# Side-chain swaps in a minibinder against the hydrogenase maturation factor HypA

Target, HypA from the PVC group: MHEASIMQNVFDLACDRMRAESATRIVRVRLRVGALAGVVPEALAFAFEAMRAGTPAALAEIEFERVPARLVCRACQREFEPDGFPDACPCCGSWNVDVRHGHELDLVLVEFARED

Starting minibinder, 68 residues: QTVDLPPDFPFPIENEGEEVIAYRLRLEDDGTVTYERTLANGITRIVILKEGDEYYEEVRSIIRRLAQ

Predicted complex (target, then binder):
């Protein structure tokens, strides 16, 4: 459900770019997935495998770029990797933190082939 | 803005071993930067860069400098 909706958006974006390049087949996609994105690469891979048949990506490979969580303390400006989320600044104890990285869910690479 | 480059252009991002026969760089209206490599084996590889990504500013600078 959640993973299927995400993967449908990925297929739509990849197909749009394929058409813009006048290509006919998707051969590889790479997704950037943050630790705080609410979905894991294994679940996305399962959705990809279940959905790719009958699309231009039927024979495509999927790859994942994992991004660890990074927070920034607003009080002391220190950047840190949390032990869990939410987490307080390890330097000053403040809970006033922003997420610098970890929410990513992006299509970062796509490869196409043409049939000659 | 779109810029086409020859294969011998000194592109700052290293190629991964496949022979590149052309480059195409784009700066989209929303600030997204893409670079496209056409490879000798018939593959087109597109990398999508957003503000904050590695090499984003360098590729954007090439586009803005050469799109005149």
């Amino acid at each position: 459900m959640h993973e299927a909706s995400i993967m449908q958006n990925v297929f739509d974006l990849a197909c749009d770019r394929m058409r813009a390049e006048s290509a006919t087949r998707i051969v590889r996609v790479r997704l950037r997935v943050g630790a705080l994105a609410g979905v894991v690469p294994e679940a996305l891979a399962f959705a990809f495998e279940a959905m790719r048949a009958g699309t231009p990506a039927a024979l495509a490979e999927i790859e994942f770029e994992r991004v660890p969580a990074r927070l920034v303390c607003r009080a002391c400006q220190r950047e840190f990797e949390p032990d869990g989320f939410p987490d307080a600044c390890p330097c000053c104890g403040s809970w006033n933190v922003d997420v610098r990285h970890g929410h990513e869910l992006d299509l970062v690479l796509v490869e196409f082939a043409r049939e000659d | 803005q779109t810029v086409d480059l020859p294969p011998d252009f000194p592109f700052p991002i290293e190629n991964e071993g496949e022979e590149v026969i052309a480059y195409r760089l784009r700066l989209e209206d929303d600030g997204t930067v893409t670079y496209e490599r056409t490879l000798a084996n018939g593959i087109t590889r597109i990398v999508i860069l957003k503000e904050g990504d590695e090499y984003y500013e360098e590729v954007r600078s090439i586009i803005r400098r050469l799109a005149q």

The site centres on the target strand running from Asp106 to Ala113. The binder's fourth strand lies alongside it, with binder Thr44, Ile46 and Ile48 forming backbone hydrogen bonds to target Phe112, Val110 and Val108, respectively. A target helix presents Leu13, Arg17 and Glu21 nearby, and a further target strand contributes Arg28 and Arg32. All structures and effects on binding described here are computed estimates, presumably reasonable but never measured.

## p.Ile43Tyr

The swap p.Ile43Tyr gives a poorer predicted binder than the starting design. On the binder's fourth strand, Ile43 rests against target Glu111 and Ala113. Tyrosine keeps these neighbours and also reaches target Val27 and Phe112, so the contacts offer no clear reason for the decline.

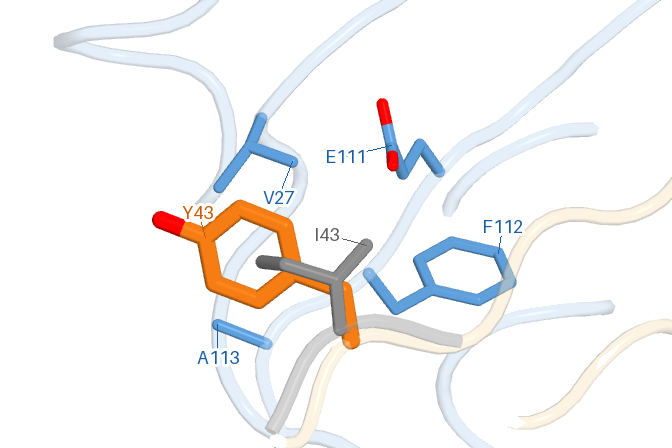
Binder swap p.Ile43Tyr, with the old side chain in gray, the new one in orange, and target Val27, Glu111, Phe112 and Ala113 in blue. Only one of the repeated predictions is pictured each time, with dashes for its possible hydrogen bonds; the discussion ignores those that don't recur across predictions.

## p.Ile43Leu and p.Arg45Glu

With p.Ile43Leu and p.Arg45Glu together, predicted affinity is lower than at the start. Binder Leu43 touches the same residues as isoleucine. Further along the strand, Arg45 forms a salt bridge with target Glu111 while lying near target Arg28; glutamate reverses this, pairing with Arg28 and facing the like charge of Glu111. The original pairing may be preferable, although neither swap is tested alone.

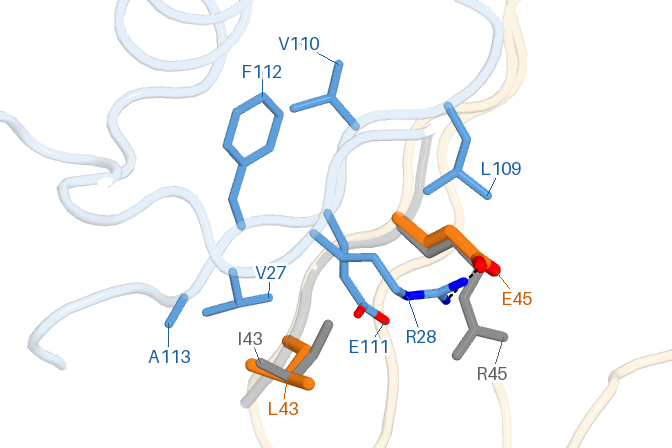
Binder swaps p.Ile43Leu and p.Arg45Glu near target Arg28, Leu109, Glu111 and Ala113.

## p.Thr44Val and p.Ile48Val

Computed binding goes down when the starting design receives p.Thr44Val and p.Ile48Val. Both positions keep their backbone hydrogen bonds, and binder Val44 gains contact with target Arg114. The shorter Val48 still touches target Val108 but no longer reaches Arg17 or Leu107, a loss that plausibly outweighs any gain at position 44.

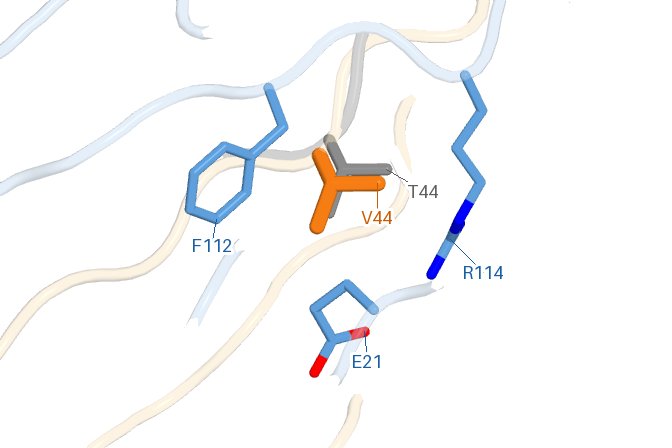
Binder swap p.Thr44Val beside target Glu21, Phe112 and Arg114.

## p.Thr44Ile

The variant carrying p.Thr44Ile is predicted to bind better than the starting design and becomes the running best. Isoleucine preserves the backbone hydrogen bond to target Phe112 and adds contact with target Arg114. Like threonine, it is β-branched and suits a strand, but its larger nonpolar surface probably fits better against the aliphatic part of the arginine.

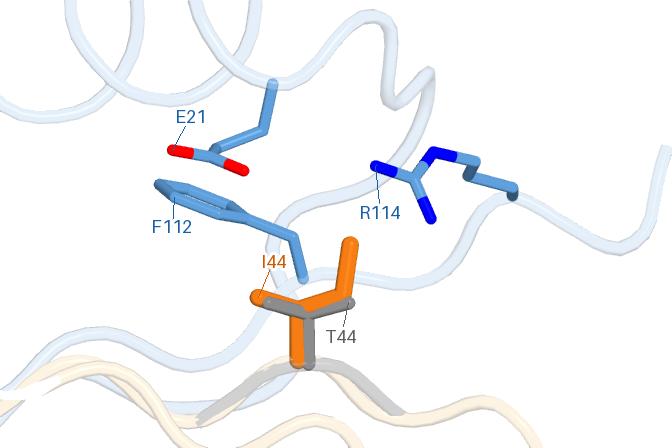
Binder swap p.Thr44Ile beside target Glu21, Phe112 and Arg114.

## p.Glu28Asn

Predicted binding is essentially unchanged by p.Glu28Asn, which is not carried forward. Glu28, on the binder's second strand, forms a salt bridge with target Arg17, whereas asparagine finds no lasting partner. Elsewhere, binder Lys50 settles against target Asp106 and approaches the like charge of target Arg32. The bridge to Arg17 appears dispensable in this background.

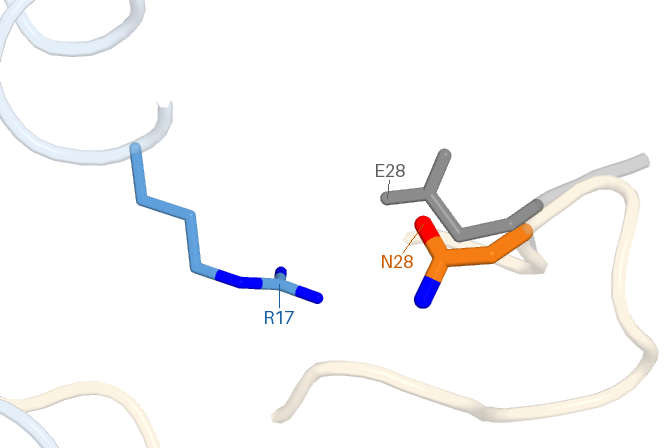
Binder swap p.Glu28Asn next to target Arg17.

## p.Ile43Val and p.Ile44Met

Combining p.Ile43Val with p.Ile44Met reduces predicted binding, so the running best keeps both isoleucines. Binder Val43 still touches target Glu111, and Met44 retains the contacts with target Phe112 and Arg114 while adding Glu21. No lost contact explains the result. Methionine's greater flexibility may carry a cost, but its effect cannot be separated from that of valine.

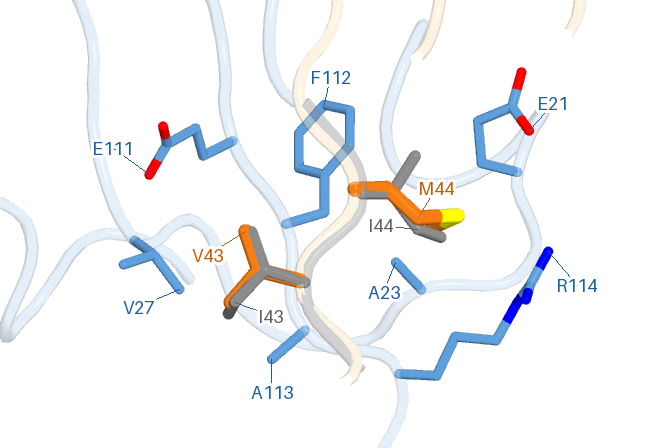
Binder swaps p.Ile43Val and p.Ile44Met among target Glu21, Glu111, Phe112 and Arg114.

## p.Glu36Ala and p.Val47Phe

With p.Glu36Ala and p.Val47Phe, predicted affinity is higher, and both join p.Thr44Ile in the running best. Glu36, on the binder's third strand, sits close to the similarly negative target Glu21; alanine removes that charge and makes no persistent contact. On the fourth strand, Val47 only grazes target Val108 and Leu109, whereas phenylalanine lies against Leu109. Relief of repulsion, added hydrophobic contact, or both could account for the gain.

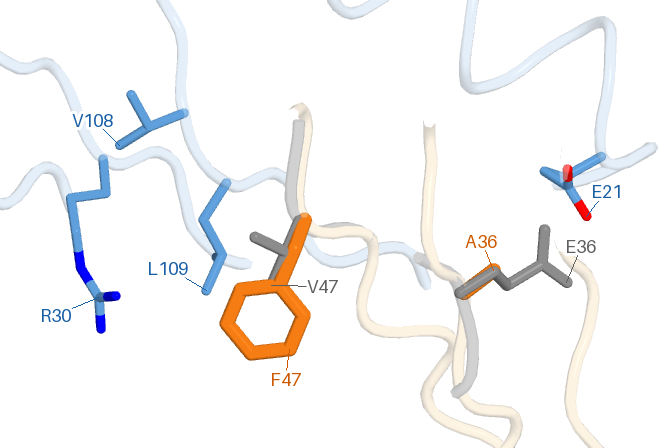
Binder swaps p.Glu36Ala and p.Val47Phe with target Glu21, Arg30, Val108 and Leu109.

## p.Ile46Ala

The swap p.Ile46Ala yields a better predicted binder and is added to the running best. In the middle of the pairing strand, alanine keeps the backbone hydrogen bond to target Val110 but gives up isoleucine's side-chain contacts with target Glu21, Val110 and Phe112. Binder Ile48 also loses its packing against target Val108.

In exchange, target Arg17 gains hydrogen bonds from binder Thr32 and Thr34 and closer contact with binder Glu28. One reading is that the smaller side chain lets the binder's sheet settle against the target helix, so that a local loss improves the wider fit.

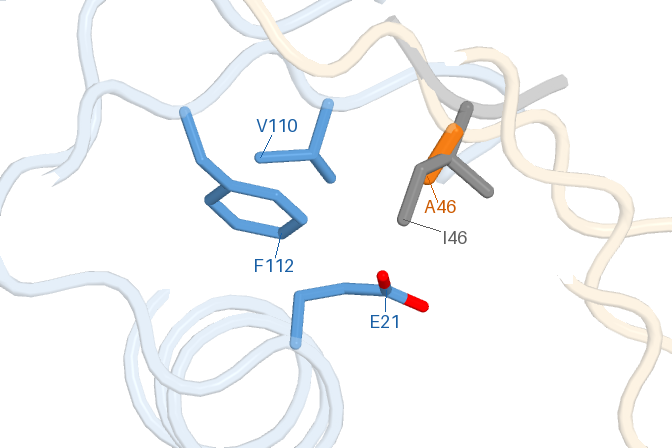
Binder swap p.Ile46Ala facing target Glu21, Val110 and Phe112.

## p.Ile44Met and p.Phe47Val

A variant with p.Ile44Met and p.Phe47Val is predicted to bind worse than the running best. Binder Met44 stays against target Glu21 and Phe112 but loses Arg114, and Val47 only brushes the target Leu109 that phenylalanine covers. Binder Ile48 also shifts from target Leu13 towards Val108. Thinner packing at either swapped position could be responsible.

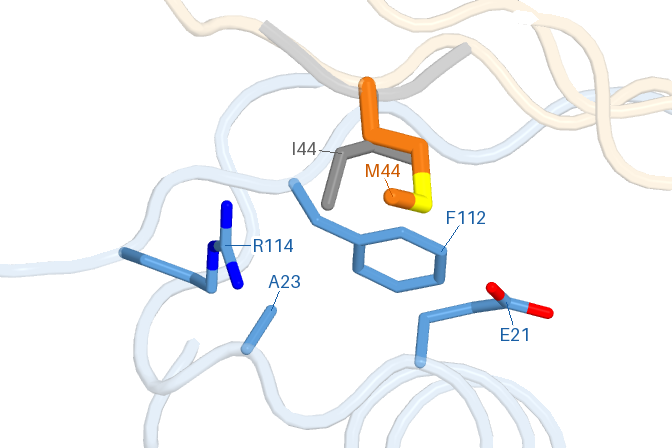
Binder swap p.Ile44Met near target Glu21, Ala23, Phe112 and Arg114.

## p.Phe47Ile and p.Ile48Trp

Introducing p.Phe47Ile with p.Ile48Trp lowers predicted affinity, and neither is kept. Binder Ile47 still meets target Leu109. Trp48 retains target Leu107 and the backbone bond to Val108, but trades Leu13 for Arg17, Leu109 and Val110. Around target Arg17, binder Glu28 and Thr32 lose their interactions while binder Arg24 gains a hydrogen bond. The bulky indole may disturb this polar arrangement, though Ile47 could also contribute.

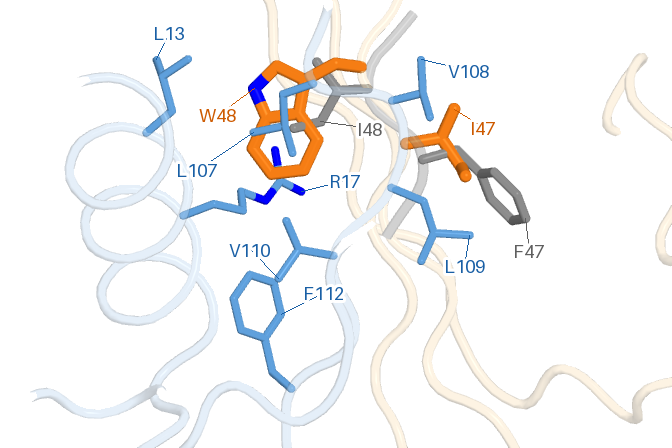
Binder swaps p.Phe47Ile and p.Ile48Trp among target Leu13, Arg17, Leu107, Leu109 and Val110.

## p.Asp30Glu

Computed binding stays about level with p.Asp30Glu, and the running best retains aspartate. From a binder loop, Asp30 scarcely reaches target Arg17, while the longer glutamate forms a salt bridge with it. The bridge may add little because that arginine already pairs with binder Glu28.

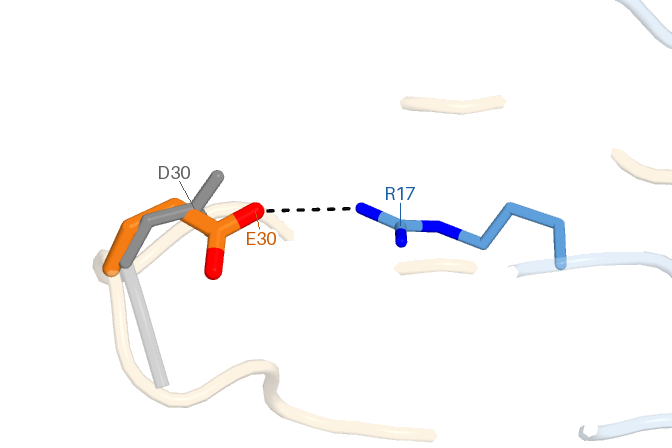
Binder swap p.Asp30Glu next to target Arg17.

## p.Glu28Lys

The charge reversal p.Glu28Lys makes a poorer predicted binder than the running best. The salt bridge and packing with target Arg17 give way to neighbouring positive charges, and binder Thr32 loses its hydrogen bond to the same arginine. Since neutral asparagine is tolerated here, albeit in an earlier background, repulsion is a likelier cause than the missing bridge alone.

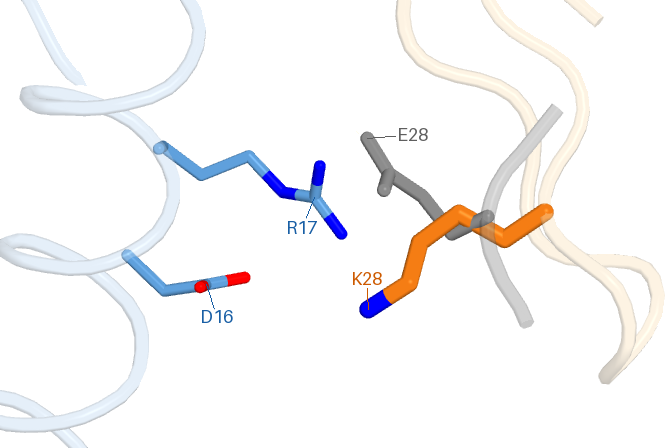
Binder swap p.Glu28Lys beside target Asp16 and Arg17.

## p.Arg45Glu and p.Phe47Ile

Predicted binding is reduced by p.Arg45Glu together with p.Phe47Ile, leaving the running best as it is. Binder Glu45 again pairs with target Arg28 at the price of lying near target Glu111, while Ile47 makes only glancing contact with target Val108 and Leu109. Both variants containing Glu45 thus fare worse, which suggests a preference for arginine, although each carries a second swap.

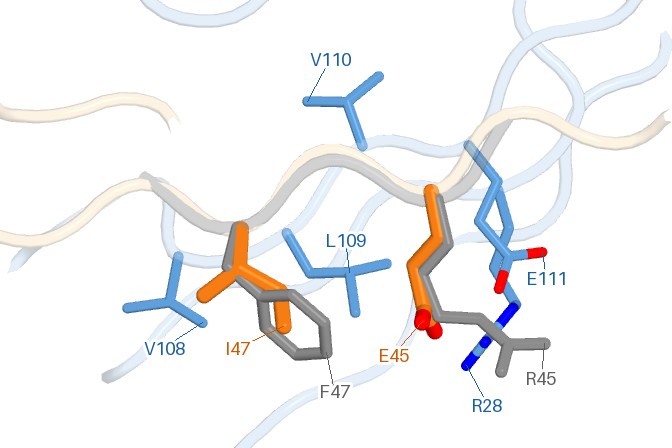
Binder swaps p.Arg45Glu and p.Phe47Ile with target Arg28, Val108, Leu109 and Glu111.

## p.Ile44Asp and p.Asp53Tyr

The pair p.Ile44Asp and p.Asp53Tyr is predicted to bind far worse than the running best. Binder Asp44 gains a salt bridge with target Arg114 but brings negative charge beside target Glu21 and the nonpolar Phe112. In a binder loop, Tyr53 replaces the salt bridge to target Arg32 with packing against Arg32 and Val108 and a hydrogen bond to Asp106. Binder Thr32 and Thr34 also release target Arg17. A poorly placed charge and the lost polar interactions probably outweigh the new contacts, with each swap's share unresolved.

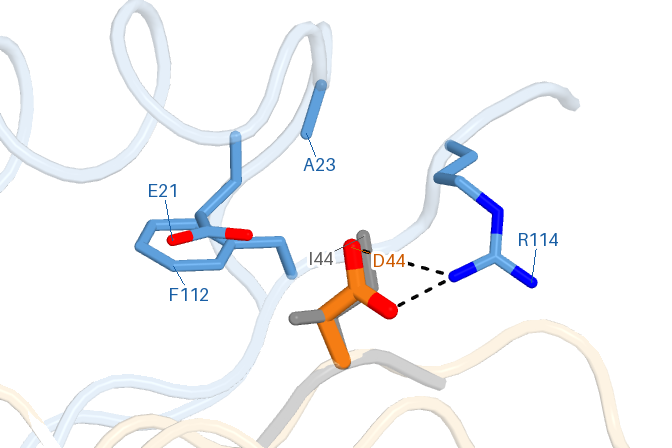
Binder swap p.Ile44Asp near target Glu21, Ala23, Phe112 and Arg114.

## p.Ala36Met and p.Phe47Leu

With p.Ala36Met and p.Phe47Leu, predicted affinity is much the same, and neither swap is adopted. Binder Met36 lies against target Glu21, which alanine hardly reaches, and Leu47 maintains contact with target Leu109. Binder Ala46 gains contact with target Phe112, while Ile44 loses target Glu21 and Arg114. Both positions seem to accept another nonpolar side chain, unless opposing effects cancel.

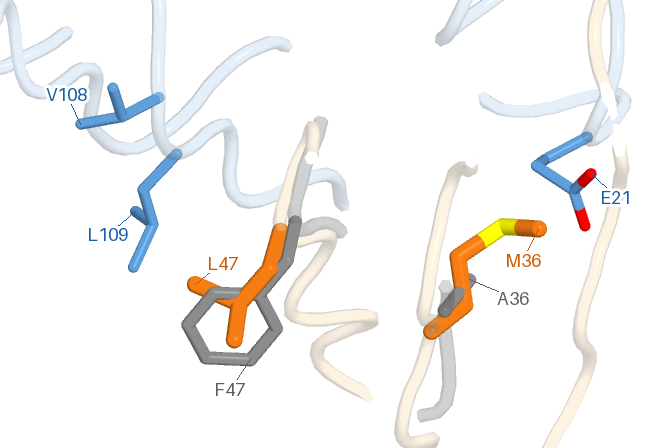
Binder swaps p.Ala36Met and p.Phe47Leu with target Glu21, Val108 and Leu109.

## p.Ile48Lys

Computed binding goes down sharply when p.Ile48Lys is made in the running best. The backbone hydrogen bond to target Val108 survives, but isoleucine's contacts with target Leu13 and Leu107 disappear, and binder Glu28 and Thr32 loosen their hold on target Arg17. Lysine presumably suits this site poorly because it brings a positive charge to a hydrophobic patch bordered by an arginine.

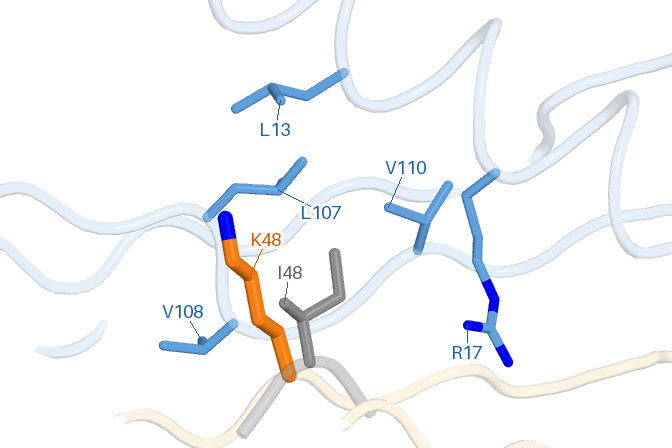
Binder swap p.Ile48Lys among target Leu13, Arg17, Leu107, Val108 and Val110.

## The design with p.Glu36Ala, p.Thr44Ile, p.Ile46Ala and p.Val47Phe

The overall best design carries these four swaps. It is a far better predicted binder than the starting design, and its interface is modelled with confidence.

Final sequence: QTVDLPPDFPFPIENEGEEVIAYRLRLEDDGTVTYARTLANGIIRAFILKEGDEYYEEVRSIIRRLAQ

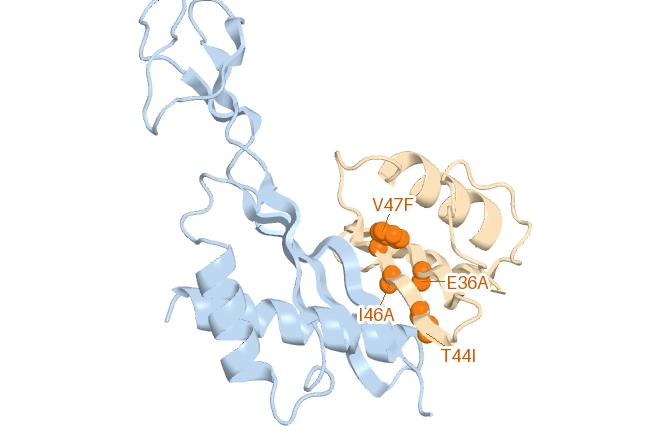
The whole final complex, with the target in pale blue, the binder in pale orange, and side chains that differ from the start as orange spheres.

## What HypA wants from a binder

The predictions favor a binder strand that pairs through positions 44, 46 and 48 with the backbone of target Phe112, Val110 and Val108. Its preferred side chains run large, small, large: isoleucine at 44 against target Phe112 and Arg114, alanine at 46, and isoleucine at 48 against target Leu13 and Leu107. Each choice is supported by a single-swap variant. On the strand's other face, they favor isoleucine at 43 and, on evidence from paired swaps only, arginine at 45 opposite target Glu111 and phenylalanine or perhaps leucine at 47 over target Leu109.

Around this strand, the favored design surrounds target Arg17 with binder Glu28, Thr32 and Thr34, and meets target Glu21 with binder Arg24 and an uncharged position 36. Binder Lys50 and Asp53 form salt bridges with target Asp106 and Arg32, respectively.

The predictions argue most clearly against lysine at binder position 48, and also against lysine at 28, tyrosine at 43 and the bulk of isoleucine at 46. Paired swaps caution against aspartate or methionine at 44, glutamate at 45, β-branched residues at 47, valine or tryptophan at 48, and tyrosine at 53. Added contacts alone do not reliably raise predicted affinity, which appears to depend more on matching each side chain's size and charge to its surroundings.